Researcher: An isoleucine on a helix sits in the middle of this site on the target, a bacterial VapC family toxin from a type II toxin-antitoxin system. The binder is a nanobody, numbered sequentially rather than by an antibody scheme.

Target sequence: MEAILDTCTLIWLCCEPKNLSLKATETIDSVENSLSVSHVSIWEMALKQRSGKMVFPKPLRRWIFEQRAIWRFEWIPISLDHILRTTELPDHHNDPFDRLLIAQALKENIPIITPDVYIRQYPVETIW

Starting nanobody: QVQLVESGGGSVQAGGSLRLSCAASGVTFSIVMMGWFRQAPGKQREFVAAIITSTGRTYYADSVKGRFTITRDNAKNTMYLQMDSLKPEDTAVYYCNARTLEDEEYVEDYWGQGTQVTVSS

Predicted starting complex, target first:
Amino acid sequence: MEAILDTCTLIWLCCEPKNLSLKATETIDSVENSLSVSHVSIWEMALKQRSGKMVFPKPLRRWIFEQRAIWRFEWIPISLDHILRTTELPDHHNDPFDRLLIAQALKENIPIITPDVYIRQYPVETIW
Amino acid sequence: QVQLVESGGGSVQAGGSLRLSCAASGVTFSIVMMGWFRQAPGKQREFVAAIITSTGRTYYADSVKGRFTITRDNAKNTMYLQMDSLKPEDTAVYYCNARTLEDEEYVEDYWGQGTQVTVSS
């Protein structure tokens, strides 16, 4: 199956895998599953690095491409349709990054691997 | 171009141990992960173990967890698989794998020629 990692799950996978649930770990480790990462999550990580809220062991550009090589995840770019779909979402979640991720997951009809309880309020499958 | 040479295969009685080695040469790009796969006759190649080169973090297939240990010698560009408590079900050709990140985004997998491991009852 295919699944999207939210930003938190991606960071934990790469830096603190003990924080992943058993279900998330099993889903990520399965060779039958295809993992995707949104450019939204990369943008969020870039902003957190710039603000000092997050530090990576090497420049983010190098680090991101190395993680992709290790985990073989696919990119989900941001489209105009994804952006416009965020305006059609109910007001359960206020974070613009998460709203865009939800819009992408709904459009593509794929689950999100996420611990976020607010995402579960949308008609998107979540794995945790 | 990365060349991988496995060694250390052979025959052993059940319950015995073997240590496989994989030497990498011709490395012009960063190796981000190294690992072992195996293939028994009539079966598909299956994952055995892997090590992430930057962190040393290791991963194992459930069937070998607790019995096999993967390690890496960064100075020699050599990876090892210590195989303890061997079972007849471990009989297979074992392949070394190295994953490189080439040209920023290009990922390539390199494979060795394989080394036979045979475990007798």

What holds that isoleucine?

Modeller: The target's Ile70 meets binder residues Val32 and Met33 in CDR1 and Ile52 in CDR2. All structures and binding changes here are computed, with none confirmed by measurement.

Researcher: Would V107N, in CDR3, beat the starting design?

Modeller: Most likely, yes. Like valine, asparagine rests against the target's Ala69. Binder residues Val32, Phe37 and Phe47 gain contacts with the target's Ala69, Val31 and Asp29, respectively, though hydrogen bonds to its Leu13 and Ala69 backbone disappear. A polar group may suit this spot near the target's arginines. This candidate becomes the template for further substitutions.

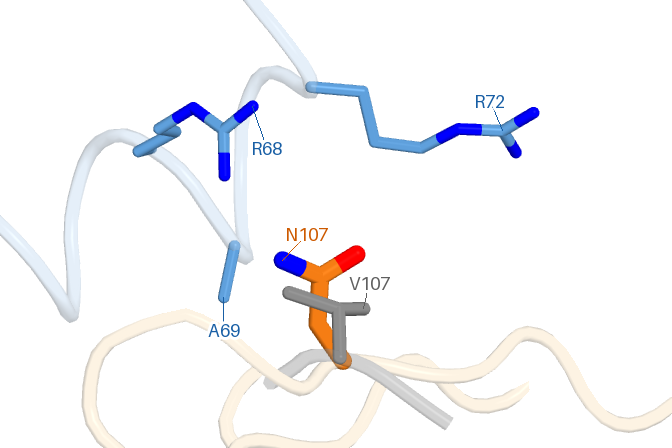
V107N beside Arg68, Ala69 and Arg72, with the old side chain gray, the new one orange and target residues blue. The close-ups each come from a single predicted structure, whose polar contacts are dashed; the description keeps to bonds found in a majority of the models.

Researcher: With S54Y+R57Y in CDR2, would the binder hold on more firmly?

Modeller: No, far less firmly, the prediction says. The template's Arg57 hydrogen-bonds to the backbone of the target's Cys14 and Cys15 and lies against Cys15 and Pro17. Tyrosine keeps all but the Cys14 bond, while Tyr54 adds one to the target's Gln67. That exchange hardly explains so large a drop.

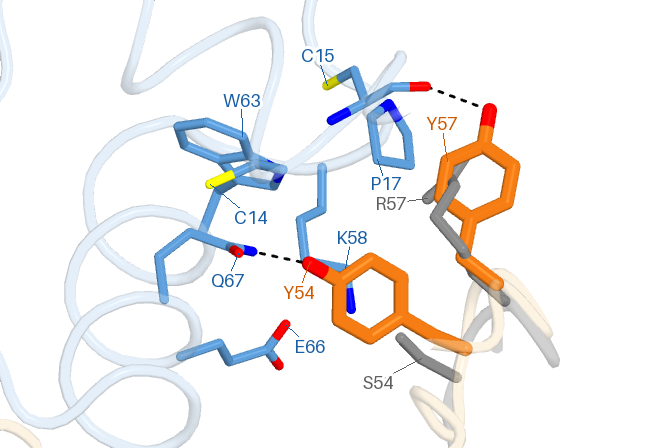
S54Y+R57Y with target residues including Cys14, Cys15, Pro17 and Gln67.

Researcher: Does R57W grip more tightly?

Modeller: Seemingly not; its predicted grip loosens. Tryptophan touches only the target's Pro17, losing both of arginine's backbone bonds. A broad, rigid ring may fit this patch poorly.

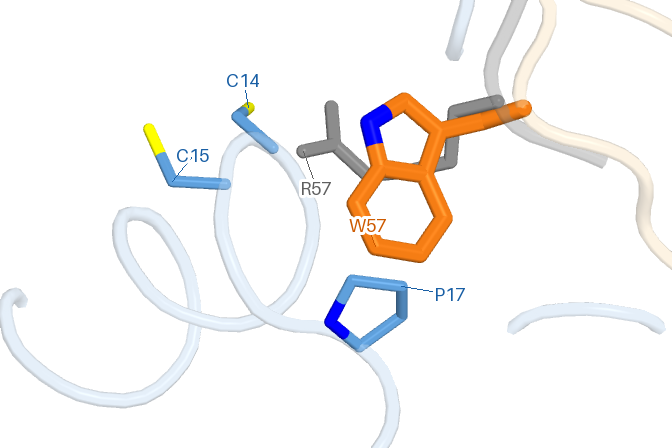
R57W beside the target's Cys14, Cys15 and Pro17.

Researcher: Is R57Y+E105D better, worse or the same?

Modeller: Much worse, as modelled. Here Tyr57 finds no lasting contact, while CDR3's Asp105 touches the target's Phe65 as glutamate does. The visible loss is at 57, but either substitution could contribute.

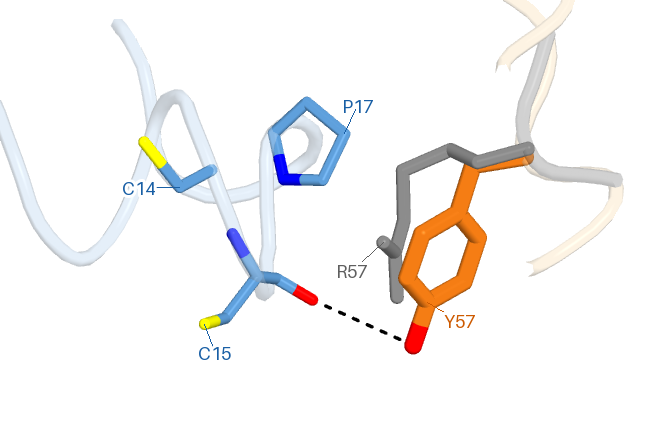
R57Y with the target's Cys14, Cys15 and Pro17.

Researcher: Is the effect of I52V+N107D on affinity positive, negative or null?

Modeller: Positive, by prediction. The smaller Val52 still meets the target's Ile70. Asp107 keeps asparagine's contact with Ala69 and adds salt bridges to the target's Arg68 and Arg72, while binder Val32 gains contact with Glu66. Charge pairing is a plausible cause, though neither substitution appears alone. Both enter the template.

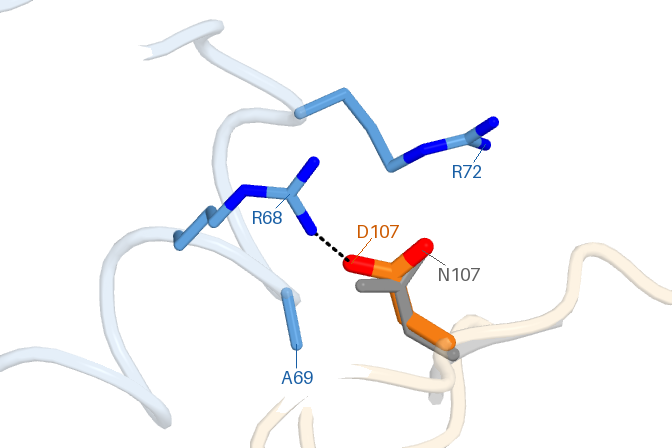
N107D among the target's Arg68, Ala69 and Arg72.

Researcher: Would R57F+T100V outdo that template?

Modeller: Probably not; it is expected to fall far short. Phe57 lies against the target's Cys14, Cys15 and Pro17, but its side chain cannot replace arginine's hydrogen bonds. CDR3's position 100 only grazes Ala69 either way, and binder Val32 loses Glu66. Blame can't be assigned to one substitution.

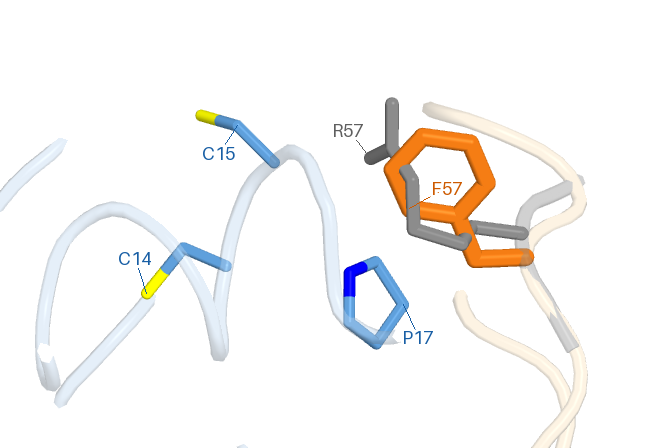
R57F beside the target's Cys14, Cys15 and Pro17.

Researcher: Would R99Y+T100F, both in CDR3, give a firmer hold?

Modeller: No, a much weaker one is predicted. The template's Arg99 hydrogen-bonds to the target's Ile70 backbone and lies against Arg72 despite their like charges; Thr100 just brushes Ala69. The candidate has no reliable placement, so its contacts are unknown. Losing that bond or adding two rings could be responsible.

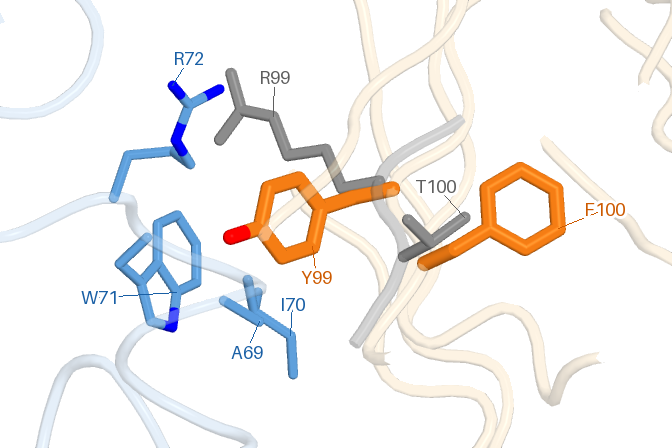
R99Y+T100F laid onto the earlier design's pose, near the target's Ala69, Ile70, Trp71 and Arg72.

Researcher: Does L101F+D109Y, also in CDR3, tighten the grip?

Modeller: Seemingly not; the computed grip loosens sharply. In the template, Leu101 nestles against the target's Phe65, Glu66 and Ala69, and Asp109 forms a salt bridge with Arg72. Tyrosine lacks that charge and phenylalanine may crowd the helix, but the candidate's position is too uncertain to tell.

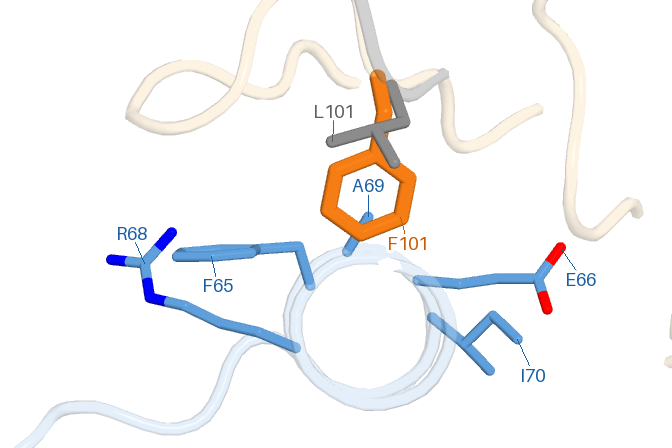
L101F laid onto the earlier design's pose, near the target's Phe65, Glu66 and Ala69.

Researcher: How does S54G+D107Y compare with the template?

Modeller: It is predicted to be far worse. Tyr107 still touches the target's Ala69 but forfeits both salt bridges, and Gly54 loses serine's faint contacts with Lys58 and Glu66. The binder shifts, and its Val32, Phe37 and Phe47 leave Ala69, Val31 and Asp29. The missing charge probably matters, though glycine may also unsettle CDR2.

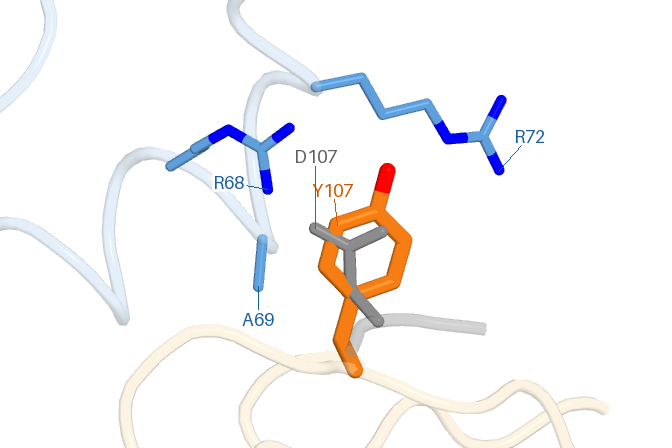
D107Y beside the target's Arg68, Ala69 and Arg72.

Researcher: What is the effect of F29G, in CDR1, on affinity?

Modeller: Strongly negative in the prediction. Neither residue makes sustained contact with the target. Yet binder Val32 loses Glu66 and Ala69, and Phe37 loses Val31, although Arg99 regains a bond to the target's Ala69 backbone. The phenylalanine may brace CDR1 from within, which glycine cannot do.

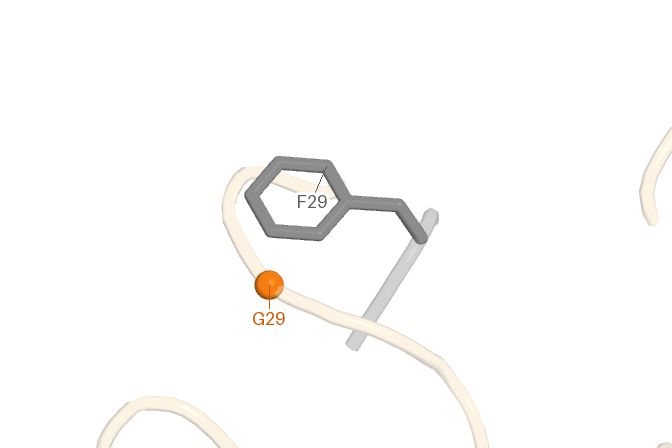
F29G with the old binder laid onto the new pose and no target residue close enough to draw.

Researcher: Would S54M+R57K beat the template?

Modeller: Probably not; it is modelled as falling well short, with no dependable binding arrangement. Lysine retains the charge but lacks the branched tip available to Arg57 for bonding to the target's Cys14 and Cys15. Methionine adds bulk where serine skims Lys58 and Glu66. Either could be at fault.

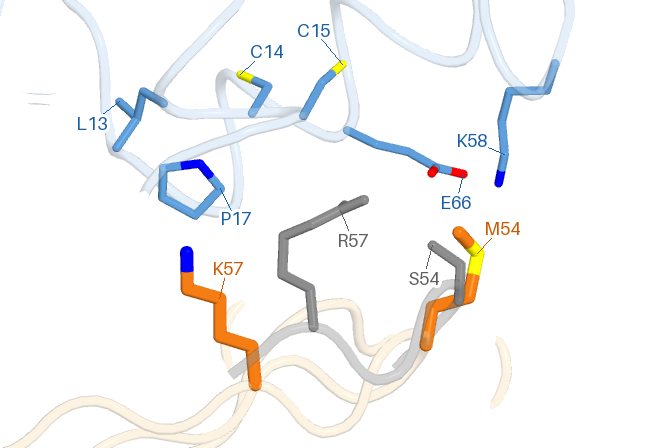
S54M+R57K near the target's Cys14, Cys15, Pro17, Lys58 and Glu66.

Researcher: With R99T+E104Y, would the binder hold more firmly?

Modeller: No, it is expected to hold far less firmly, and its placement is unresolved. Threonine is probably too short to copy Arg99's bond to the target's Ile70. CDR3's Glu104 touches the target's Phe65 and forms a salt bridge with Arg61, a pairing tyrosine cannot make.

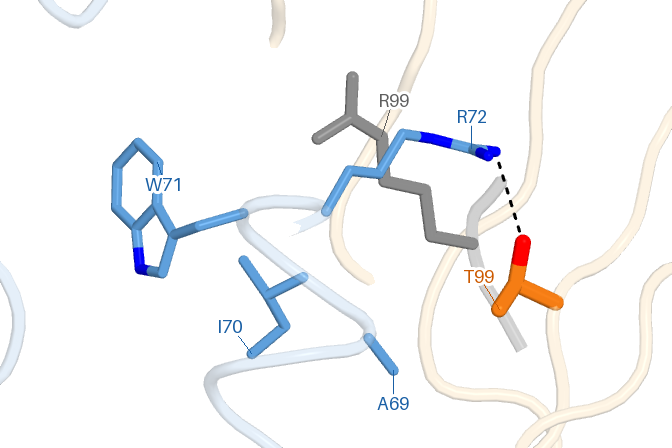
R99T near the target's Ala69, Ile70, Trp71 and Arg72.

Researcher: Does S54Y alone grip more tightly?

Modeller: Seemingly not; the modelled grip is much looser. Tyrosine trades serine's light touch on the target's Lys58 and Glu66 for no stable contact, and binder Val32 loses Glu66. The ring may be awkward here, so it could also have hurt S54Y+R57Y.

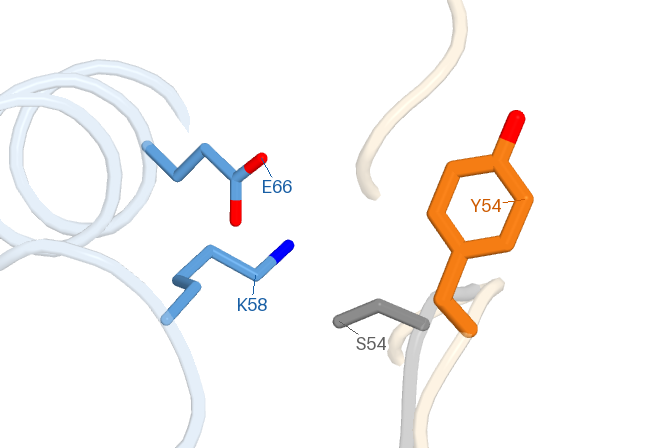
S54Y near the target's Lys58 and Glu66.

Researcher: Is R57L+T58A, in CDR2, better, worse or the same?

Modeller: Better, as predicted. Leucine keeps only the contact with the target's Cys15, and position 58 has no regular partner before or after. Arginine's backbone bonds therefore seem dispensable here, but the contacts don't explain the gain. Leucine may fit better than rings or long charged chains, or alanine may help the loop. The pair joins the template.

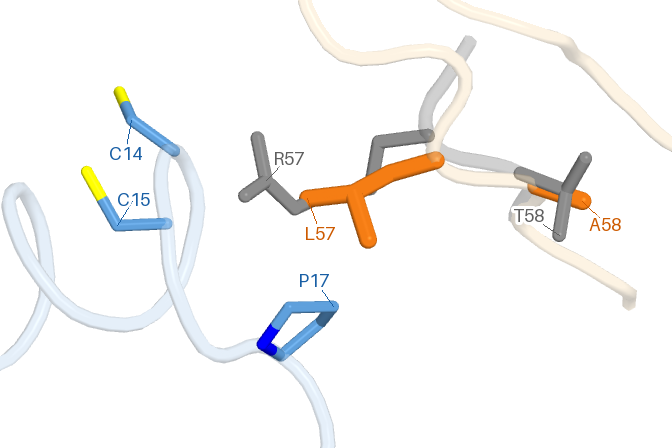
R57L+T58A beside the target's Cys14, Cys15 and Pro17.

Researcher: Is the effect of S30T+E105D positive, negative or null?

Modeller: Negative, computationally. CDR1's position 30 stays essentially clear of the target, and position 105 skims its Phe65 with either acid. The contacts offer no explanation, and the template stands.

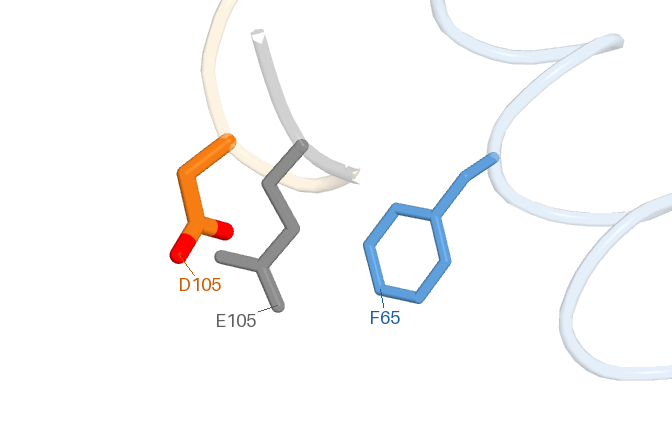
E105D beside the target's Phe65.

Researcher: Which design comes out best overall?

Modeller: The one carrying I52V+R57L+T58A+V107D. It has a confidently modelled interface and is predicted to bind far better than the start.

Final nanobody: QVQLVESGGGSVQAGGSLRLSCAASGVTFSIVMMGWFRQAPGKQREFVAAIVTSTGLAYYADSVKGRFTITRDNAKNTMYLQMDSLKPEDTAVYYCNARTLEDEEYDEDYWGQGTQVTVSS

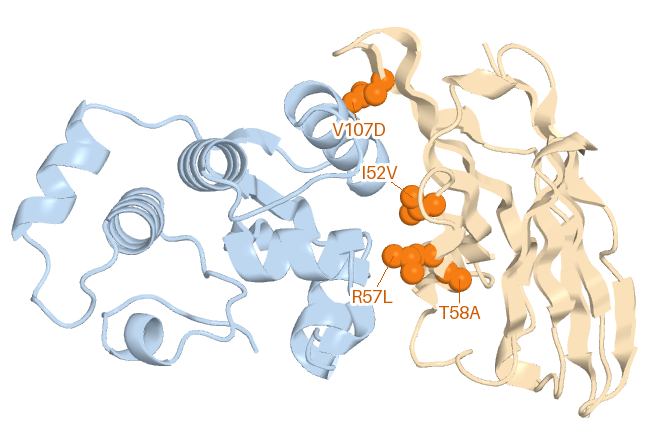
The final complex, with the target pale blue, the binder pale orange and side chains that differ from the start as orange spheres.

Researcher: What does this target want from a binder?

Modeller: The predictions favor aliphatic side chains against its helix: the binder's Val32, Met33 and Val52 around Ile70, and Leu101 against Phe65, Glu66 and Ala69. They favor acids facing its arginines, with binder Glu104, Asp107 and Asp109 pairing with Arg61, Arg68 and Arg72, respectively. Binder Arg99 and Tyr59 bond to the backbone of the target's Ile70 and Leu13, and framework Phe37 and Phe47 cover its Val31 and Asp29.

They also favor keeping the binder's Phe29 and small Ser54, which finally hydrogen-bonds to the target's Glu66, and pairing Leu57 with Ala58. Avoid rings at 54 or 57, and be wary of replacing Arg99 or the paired acids. Every candidate that introduces an aromatic residue is predicted to bind worse, though most carry a second substitution that may share the cost.